# Editing a minibinder against a bacterial CN hydrolase domain-containing protein

Target, a CN hydrolase domain-containing protein from bacteria: MVGPDGQPVASYDKLQPFTFGGEADHYTAGCETVLFDWQGLRVAPLICYDLRFPELFRAATRRGAQAFVVIANWPTPRVAHWNTLLAARAIENQAYVVGVNRTGSEPKLDYPGESQILDPQGNQLACAGPGEGILRADIALDPLLQYRANFPALPDMRPDFFPDPT

Starting minibinder: LILRFRYNLPGNFSSSRQRLVWAPREDDGEAYLVLVLRFGDDDDVDDEDFLNRVEEGDDDDDYILVILSAS

Predicted structure:
């Protein structure tokens, strides 16, 4: 965890390599979620394919995550999954979600963008189209804390359902 | 929050490694966060040097640049 008082560089290795795409053959996956504090929020960064694995978000949430930043090159044929999964992660973890997706095209692939900012109830605070490069939204700690207090679902998580720490 | 992004992907997308590198920044009293999704399995350039190169407009490497500003 890095404070705001310097310019230290931090990093996060992708926890879930894209195995059927061959990523696991080329590097060691990271071992745990990473959290950092920024602007009063505890933030967990995640990468692309990580979005398909709710257990990664839940592990970070159990460690205090209040916002997720997902950066991806998610292609157009699966854009519905991008939108659905981001919303689900925000809703189930009662957390802000910032999803950043590549735009543009390549000979074989098209990328829809659709970067977005979601609140802890899964509402879109901002959404970009395929060419949009700037989003604005108010991400504040107090509304999140109030919502978690008024609908305290997270304390109901059962440890015995997470437990395959093998 | 203001989110800006840019990408540079001259290589291919079969990169064996993806890592996110970030650092807090401040300019003229405004706090912002620079995050770079780095593609590739070459560790010859450390993360700090890579981040600086991207901020200066590197066009030789594969990355996605994200800037988050407090508004």
């Amino acid at each position: 965890m890095v404070g705001p008082d310097g310019q230290p560089v931090a990093s996060y290795d992708k926890l879930q390599p894209f195995t059927f795409g061959g990523e696991a053959d080329h590097y060691t996956a990271g071992c745990e979620t990473v959290l950092f504090d920024w602007q009063g929020l505890r933030v967990a960064p995640l990468i692309c394919y990580d979005l398909r694995f709710p257990e990664l978000f839940r592990a970070a949430t159990r460690r205090g995550a209040q916002a997720f930043v997902v950066i991806a090159n998610w292609p157009t044929p699966r854009v519905a999954h991008w939108n659905t999964l981001l919303a689900a992660r925000a809703i189930e973890n009662q957390a802000y979600v910032v999803g950043v997706n590549r735009t543009g095209s390549e000979p074989k692939l098209d990328y829809p963008g659709e970067s977005q900012i979601l609140d802890p109830q899964g509402n879109q605070l901002a959404c970009a189209g395929p060419g949009e490069g700037i989003l604005r939204a108010d991400i504040a700690l107090d509304p999140l804390l109030q919502y978690r207090a008024n609908f305290p679902a997270l304390p109901d998580m059962r440890p015995d359902f997470f437990p395959d720490p093998t | 929050l203001i989110l800006r992004f840019r990408y540079n992907l001259p290589g291919n997308f079969s990169s064996s490694r993806q890592r996110l590198v970030w650092a807090p920044r401040e300019d003229d009293g405004e706090a912002y966060l620079v995050l770079v999704l780095r593609f590739g399995d070459d560790d010859d350039v450390d993360d700090e040097d890579f981040l600086n190169r991207v901020e200066e407009g590197d066009d030789d490497d594969d990355y996605i640049l994200v800037i988050l500003s407090a508004s």

All structures and outcomes here were predicted by computation, and none was measured.

1. The first edit was L20I, in binder strand 2, where leucine packed against target Y12, P45, I47 and I71. The result was expected to be a stronger binder and became the working design. Isoleucine kept the backbone pairing with target Y12 but traded packing on that residue for L46. Its β-branched shape probably suited both the strand and this hydrophobic patch.

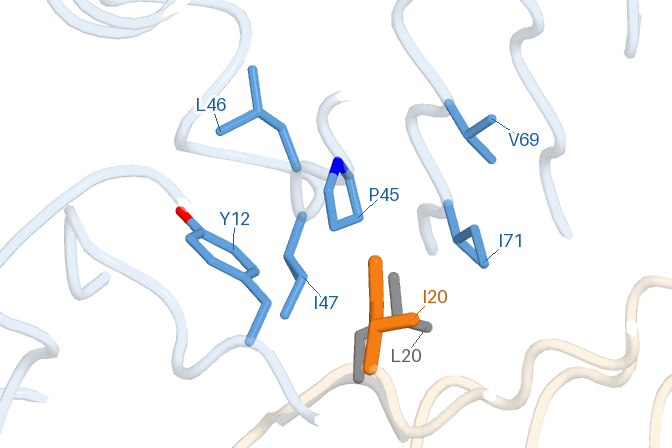
L20I near target Y12, P45, I47 and I71, with the old side chain gray, the new one orange and target residues blue. These views use one predicted model apiece and draw its polar contacts as dashes; the discussion ignores those that don't recur across predictions.

2. I2L/F5M/Y7R/E48D changed binder I2, on target R136; F5, on a patch including V100 and L135; Y7, along N101 to T103; and E48, on V9. The calculation strongly disfavored it. Binder L2 and D48 added contacts, but M5 lost the backbone pairing with target G133, and R7 only grazed E132. Loosening this end of strand 1 may explain the loss.

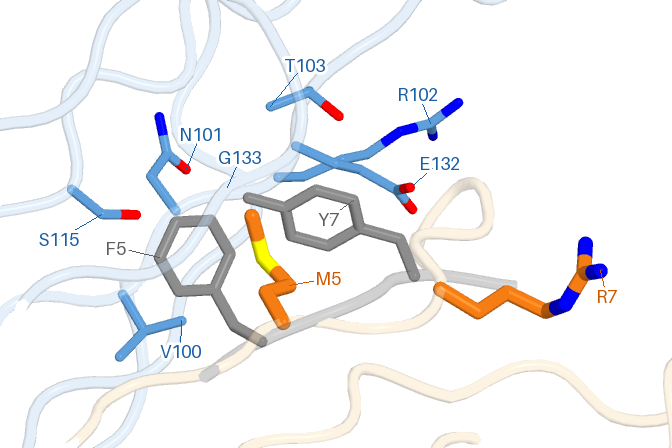
F5M and Y7R beside target V100 to T103, E132 and G133.

3. W22F shrank a strand 2 ring that lay against target A10, S11, Y12, V34, F36 and P45. Predicted binding was essentially unchanged, and the edit was not kept. Phenylalanine held all those contacts except Y12, suggesting that one hydrophobic ring was enough.

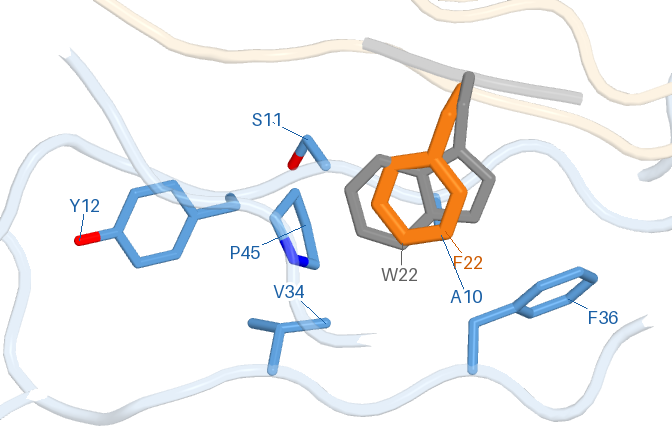
W22F among target A10, Y12, V34, F36 and P45.

4. L35F enlarged a strand 3 residue that only brushed target F36, V69 and I71. This design was expected to be a weaker binder and was dropped. The ring packed against target F36, so the contacts gave no clear explanation; crowding was one possibility.

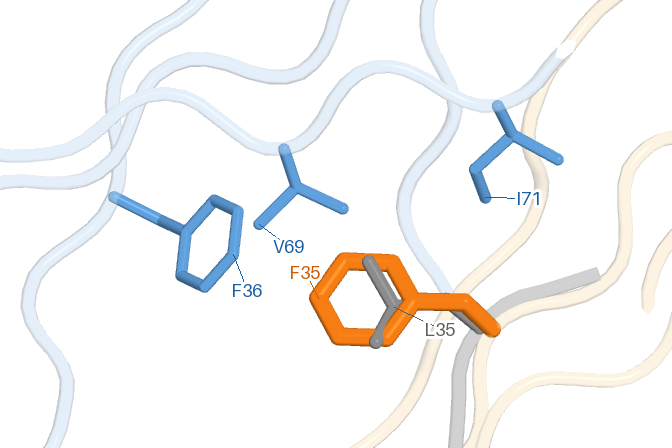
L35F beside target F36, V69 and I71.

5. I2T/F5I/L9F/N12P altered binder I2, on target R136; F5, on the V100 patch; and two loop residues, L9 on target R102 and N12 with no lasting contact. The calculation favored the combination, which became the working design. T2 and F9 kept their partners, I5 retained target V100 and the G133 pairing, and P12 stayed clear. Binder I64 also reached target R102. Better packing around that arginine or a stiffer loop might have helped, but no edit was isolated.

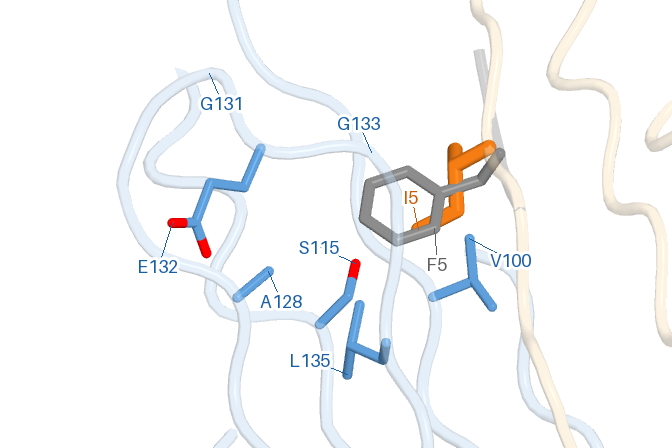
F5I near target V100, S115, G133 and L135.

6. L68F replaced a strand 4 leucine resting on target W38. The prediction hardly moved, so leucine stayed. The ring added target V69 while binder L3 lost target V100, perhaps an even trade.

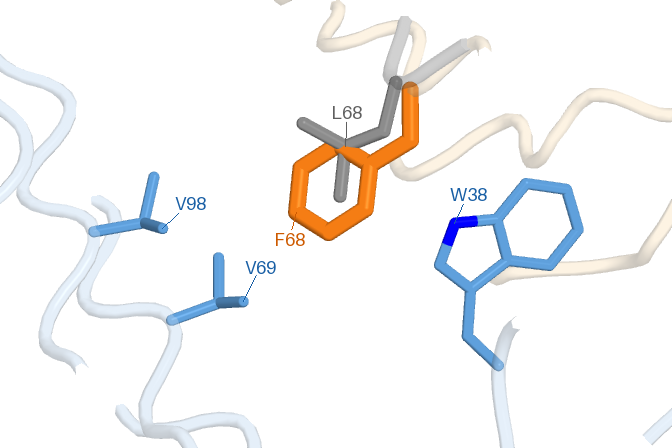
L68F beside target W38, V69 and V98.

7. L3G/R25L/L35F/V66F involved binder L3, against target V98, V100, I117 and L135; V66, against I71 and V100; the lightly engaged L35; and R25, which had no steady partner. It was expected to be a much weaker binder, and no reliable bound arrangement emerged. Glycine probably removed a hydrophobic anchor and loosened strand 1, though the added rings could also have interfered.

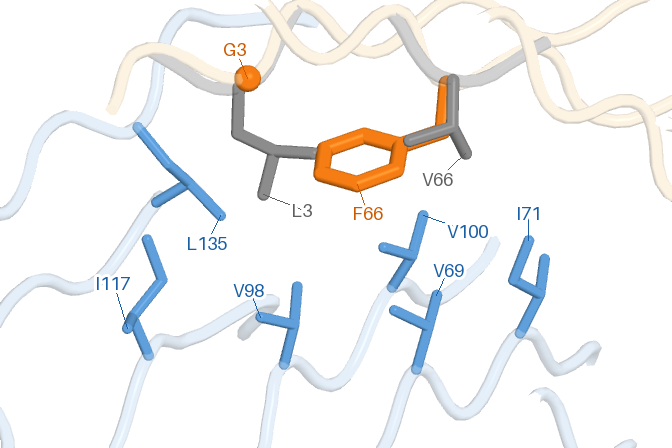
L3G and V66F with target I71, V98, V100, I117 and L135.

8. Q18E put a charge on a strand 2 residue that touched target K14 and I47 and hydrogen-bonded to E23. The calculation had no real preference, and glutamine remained. Glutamate formed a salt bridge with target K14 but gave up the E23 bond. Having two acids close together may have offset the attraction.

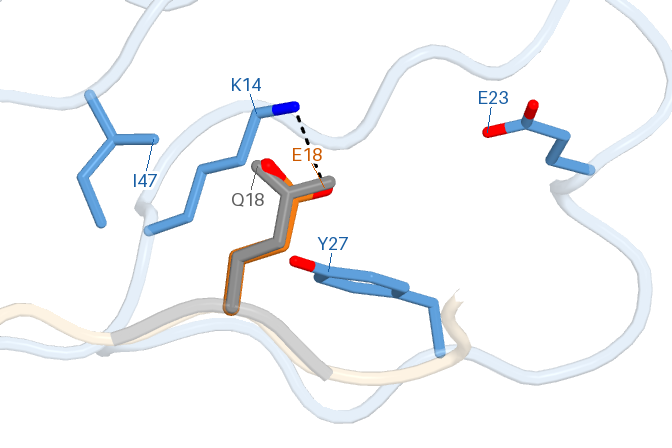
Q18E among target K14, E23, Y27 and I47.

9. F13R changed a loop residue that skimmed target N73 and E106. Expected binding stayed about level, and the edit was left out. Arginine made a salt bridge with target E106, but exposed ion pairs compete with water, which probably limited its value.

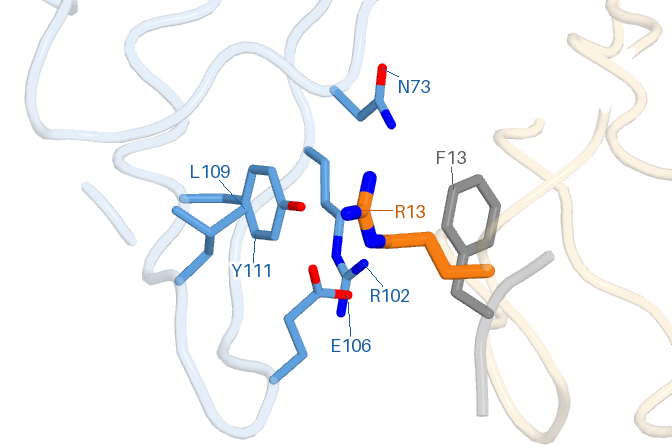
F13R near target N73, R102 and E106.

10. L35R returned to the leucine lying loosely against target F36, V69 and I71. This edit was heavily disfavored by the calculation. Arginine reached target I47 and hydrogen-bonded to N73 and the I71 backbone, while binder I5 lost its pairing with target G133. Burying a large, charged side chain in hydrophobic surroundings likely cost more than the new bonds repaid.

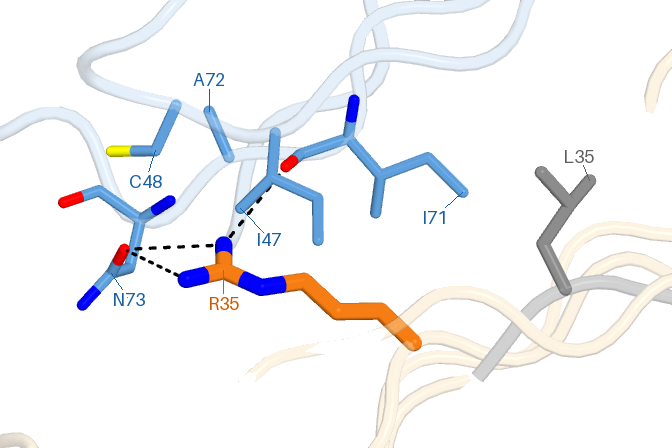
L35R near target I47, I71 and N73, with the old binder laid onto the new pose.

11. L1M/F9L/I20L/W22F edited binder L1, on target I139; F9, on R102; and I20 and W22, on the hydrophobic surface around target P45. A much weaker binder was predicted. M1 gained target W38, but L9 left R102, F22 lost Y12 and V34, and the G133 pairing disappeared. I20L also reversed the favorable first edit, so several losses may have accumulated.

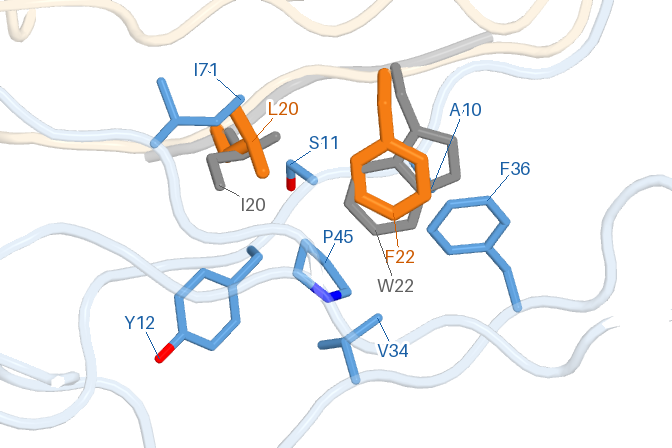
W22F and I20L against target Y12, V34, F36, P45 and I71.

12. F9L alone removed the loop ring lying on target R102. The calculation disfavored it, and F9 was retained. Leucine found no steady contact, suggesting that a flat aromatic face suited the arginine better. The loss was smaller than in design 11, implicating the other edits there too.

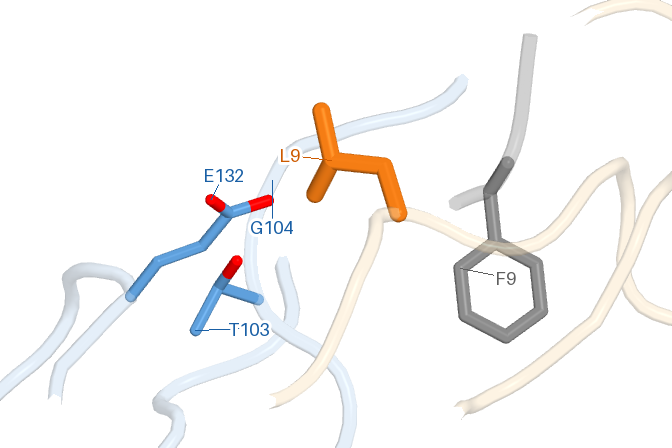
F9L near target T103, G104 and E132, with the old binder laid onto the new pose.

13. Y7A/F9Y/D47E/A70K changed binder Y7, on target T103; F9, on R102; and D47 and A70, which grazed target V9 and Q39 respectively. The design was expected to be a weaker binder. Y9 kept target R102 and K70 settled against Q39, but A7 merely brushed E132. Losing the tyrosine at position 7 was a plausible cause, though it was not tested alone.

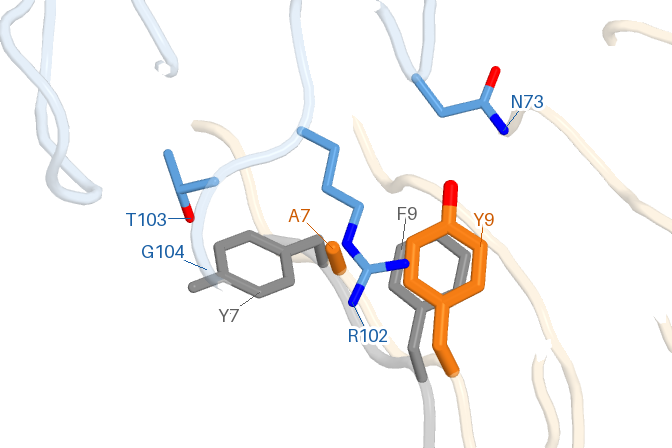
Y7A and F9Y beside target N73, R102 and T103.

14. I5L/S15M/W22H/A31S replaced binder I5, on target V100; W22, on the patch around F36; and S15 and A31, lightly touching target E23 and W38 respectively. It was disfavored by the calculation. M15 gained contacts around target E23, but L5 lost the G133 pairing and H22 packed only against A10 and F36. The smaller, more polar histidine probably covered that patch poorly, although the looser strand could also have mattered.

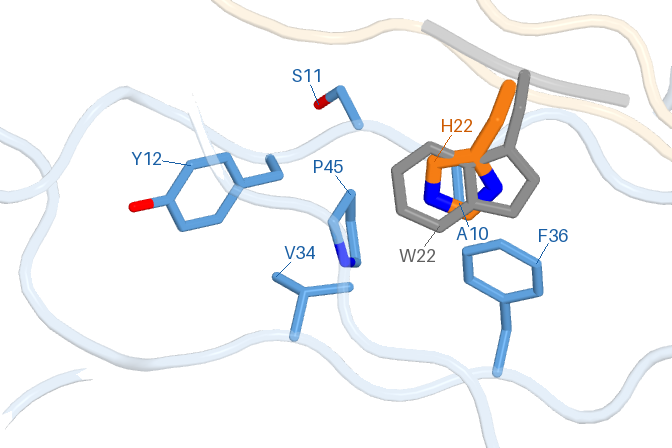
W22H among target A10, Y12, V34, F36 and P45.

15. T2A/L3F/R19F/L68E altered binder T2, on target R136; L3, in the pocket around V98 and L135; R19, on D13; and L68, on W38. Predicted binding fell sharply, and the binder could not be placed with confidence. An oversized ring at position 3 or an acid beside target W38 might have been responsible, but there were no dependable contacts to check.

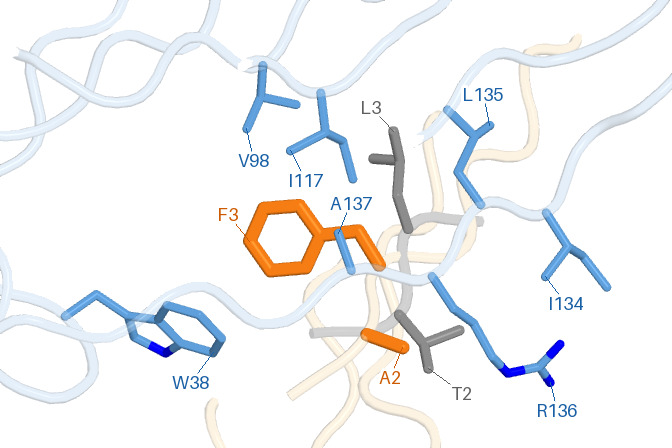
L3F and T2A laid onto the earlier design's pose, near target V98, I117, L135 and R136.

16. L1M changed the first binder residue, which paired with the backbone of target A137 and touched I139. Expected to be a stronger binder, this became the working design. Methionine made the same contacts, leaving the gain unexplained; its flexible chain may simply have fitted more comfortably.

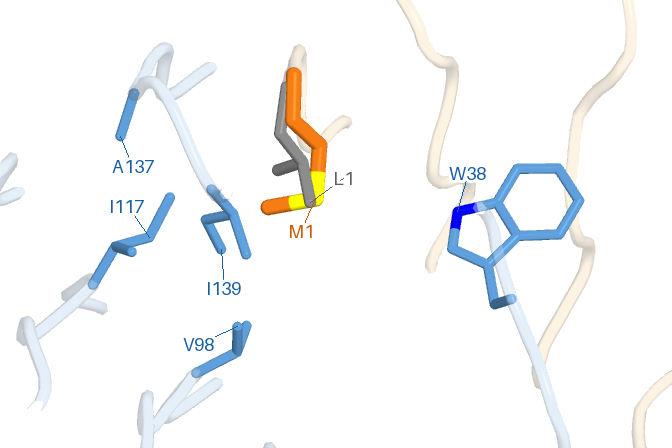
L1M near target W38, A137 and I139.

17. I5Y/W22F/A31D/L37Y edited binder I5, on target V100 and G133; W22, on the F36 patch; A31, on W38; and L37, on I47 and I71. The calculation disfavored it by a wide margin. Y5 gained contacts, D31 exchanged target W38 for a hydrogen bond to Q39, and Y37 kept its partners, while binder Q18, F39 and I64 each lost packing. Added bulk and polarity in strand 3 may have disturbed the fit.

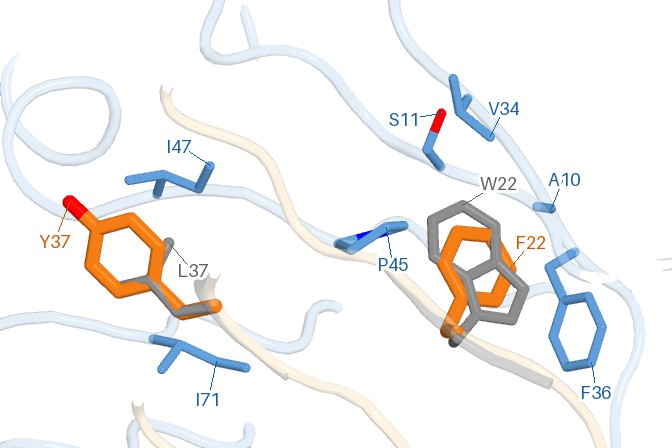
W22F and L37Y against target F36, P45, I47 and I71.

18. R4H/F9S/Q18V/D47L changed binder R4, near the like-charged target R136; F9, on R102; Q18, hydrogen-bonded to K14 and E23; and D47, just reaching V9 and S11. This was expected to be a far weaker binder. H4 and L47 gained packing, but S9 left target R102 and V18 could form no side-chain hydrogen bonds. Those losses probably dominated, the first echoing design 12.

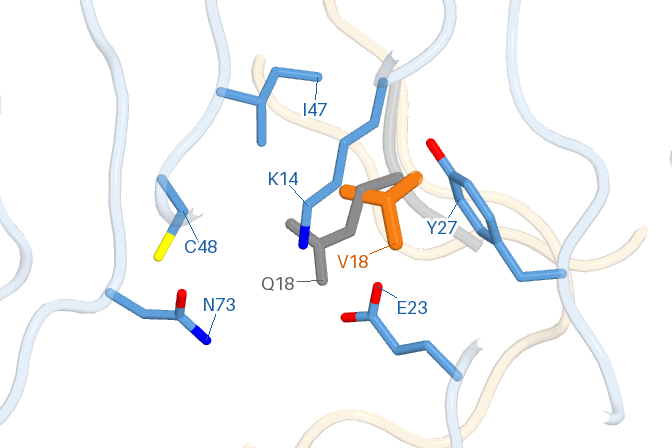
Q18V among target K14, E23, Y27 and I47.

19. I5F restored the original ring where isoleucine touched target V100 and G133. Predicted binding was about the same, and I5 stayed. Phenylalanine kept the backbone pairing and added target S115, E132 and L135 without evident benefit. This suggested that the gain in design 5 came mainly from its other edits.

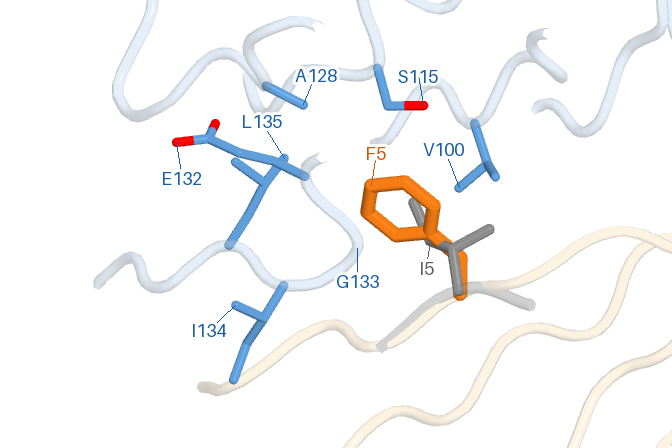
I5F near target V100, S115, E132, G133 and L135.

The best overall was design 16, carrying L1M/I2T/F5I/L9F/N12P/L20I. It was expected to be a much stronger binder than the start, and its interface was modelled with confidence.

Final sequence: MTLRIRYNFPGPFSSSRQRIVWAPREDDGEAYLVLVLRFGDDDDVDDEDFLNRVEEGDDDDDYILVILSAS

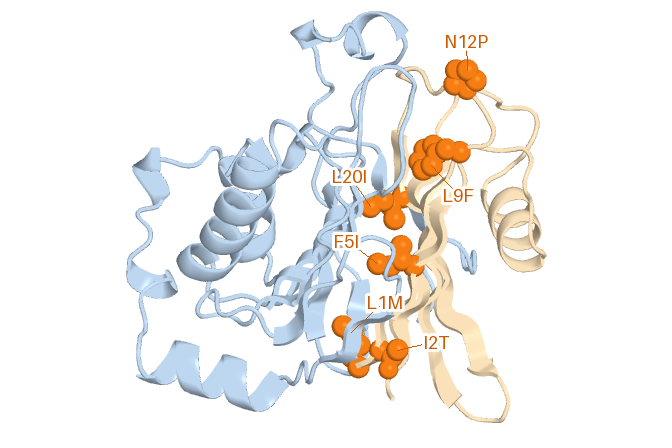
The final complex, with the target pale blue, the binder pale orange and side chains that differ from the start as orange spheres.

The predictions favored a binder that paired its backbone with two stretches of the target: binder positions 1, 3 and 5 with target A137, L135 and G133, and positions 18, 20 and 22 with K14, Y12 and A10. Along these strands they preferred methionine at 1 and isoleucine at 20 over leucine, and accepted isoleucine or phenylalanine at 5 and tryptophan or phenylalanine at 22. Binder L3, L37 and V66 covered the hydrophobic surface around target V100, I47 and I71. At the edges, an aromatic ring at 9 suited target R102, and glutamine or glutamate at 18 suited K14.

The calculations argued against a ring or an arginine at binder position 35, and against designs that lost the target G133 pairing. Combined edits also cautioned, less directly, against replacing binder L3 or Y7 and against putting polar groups on the hydrophobic face. Extra salt bridges or additional contacts did not by themselves improve predicted binding.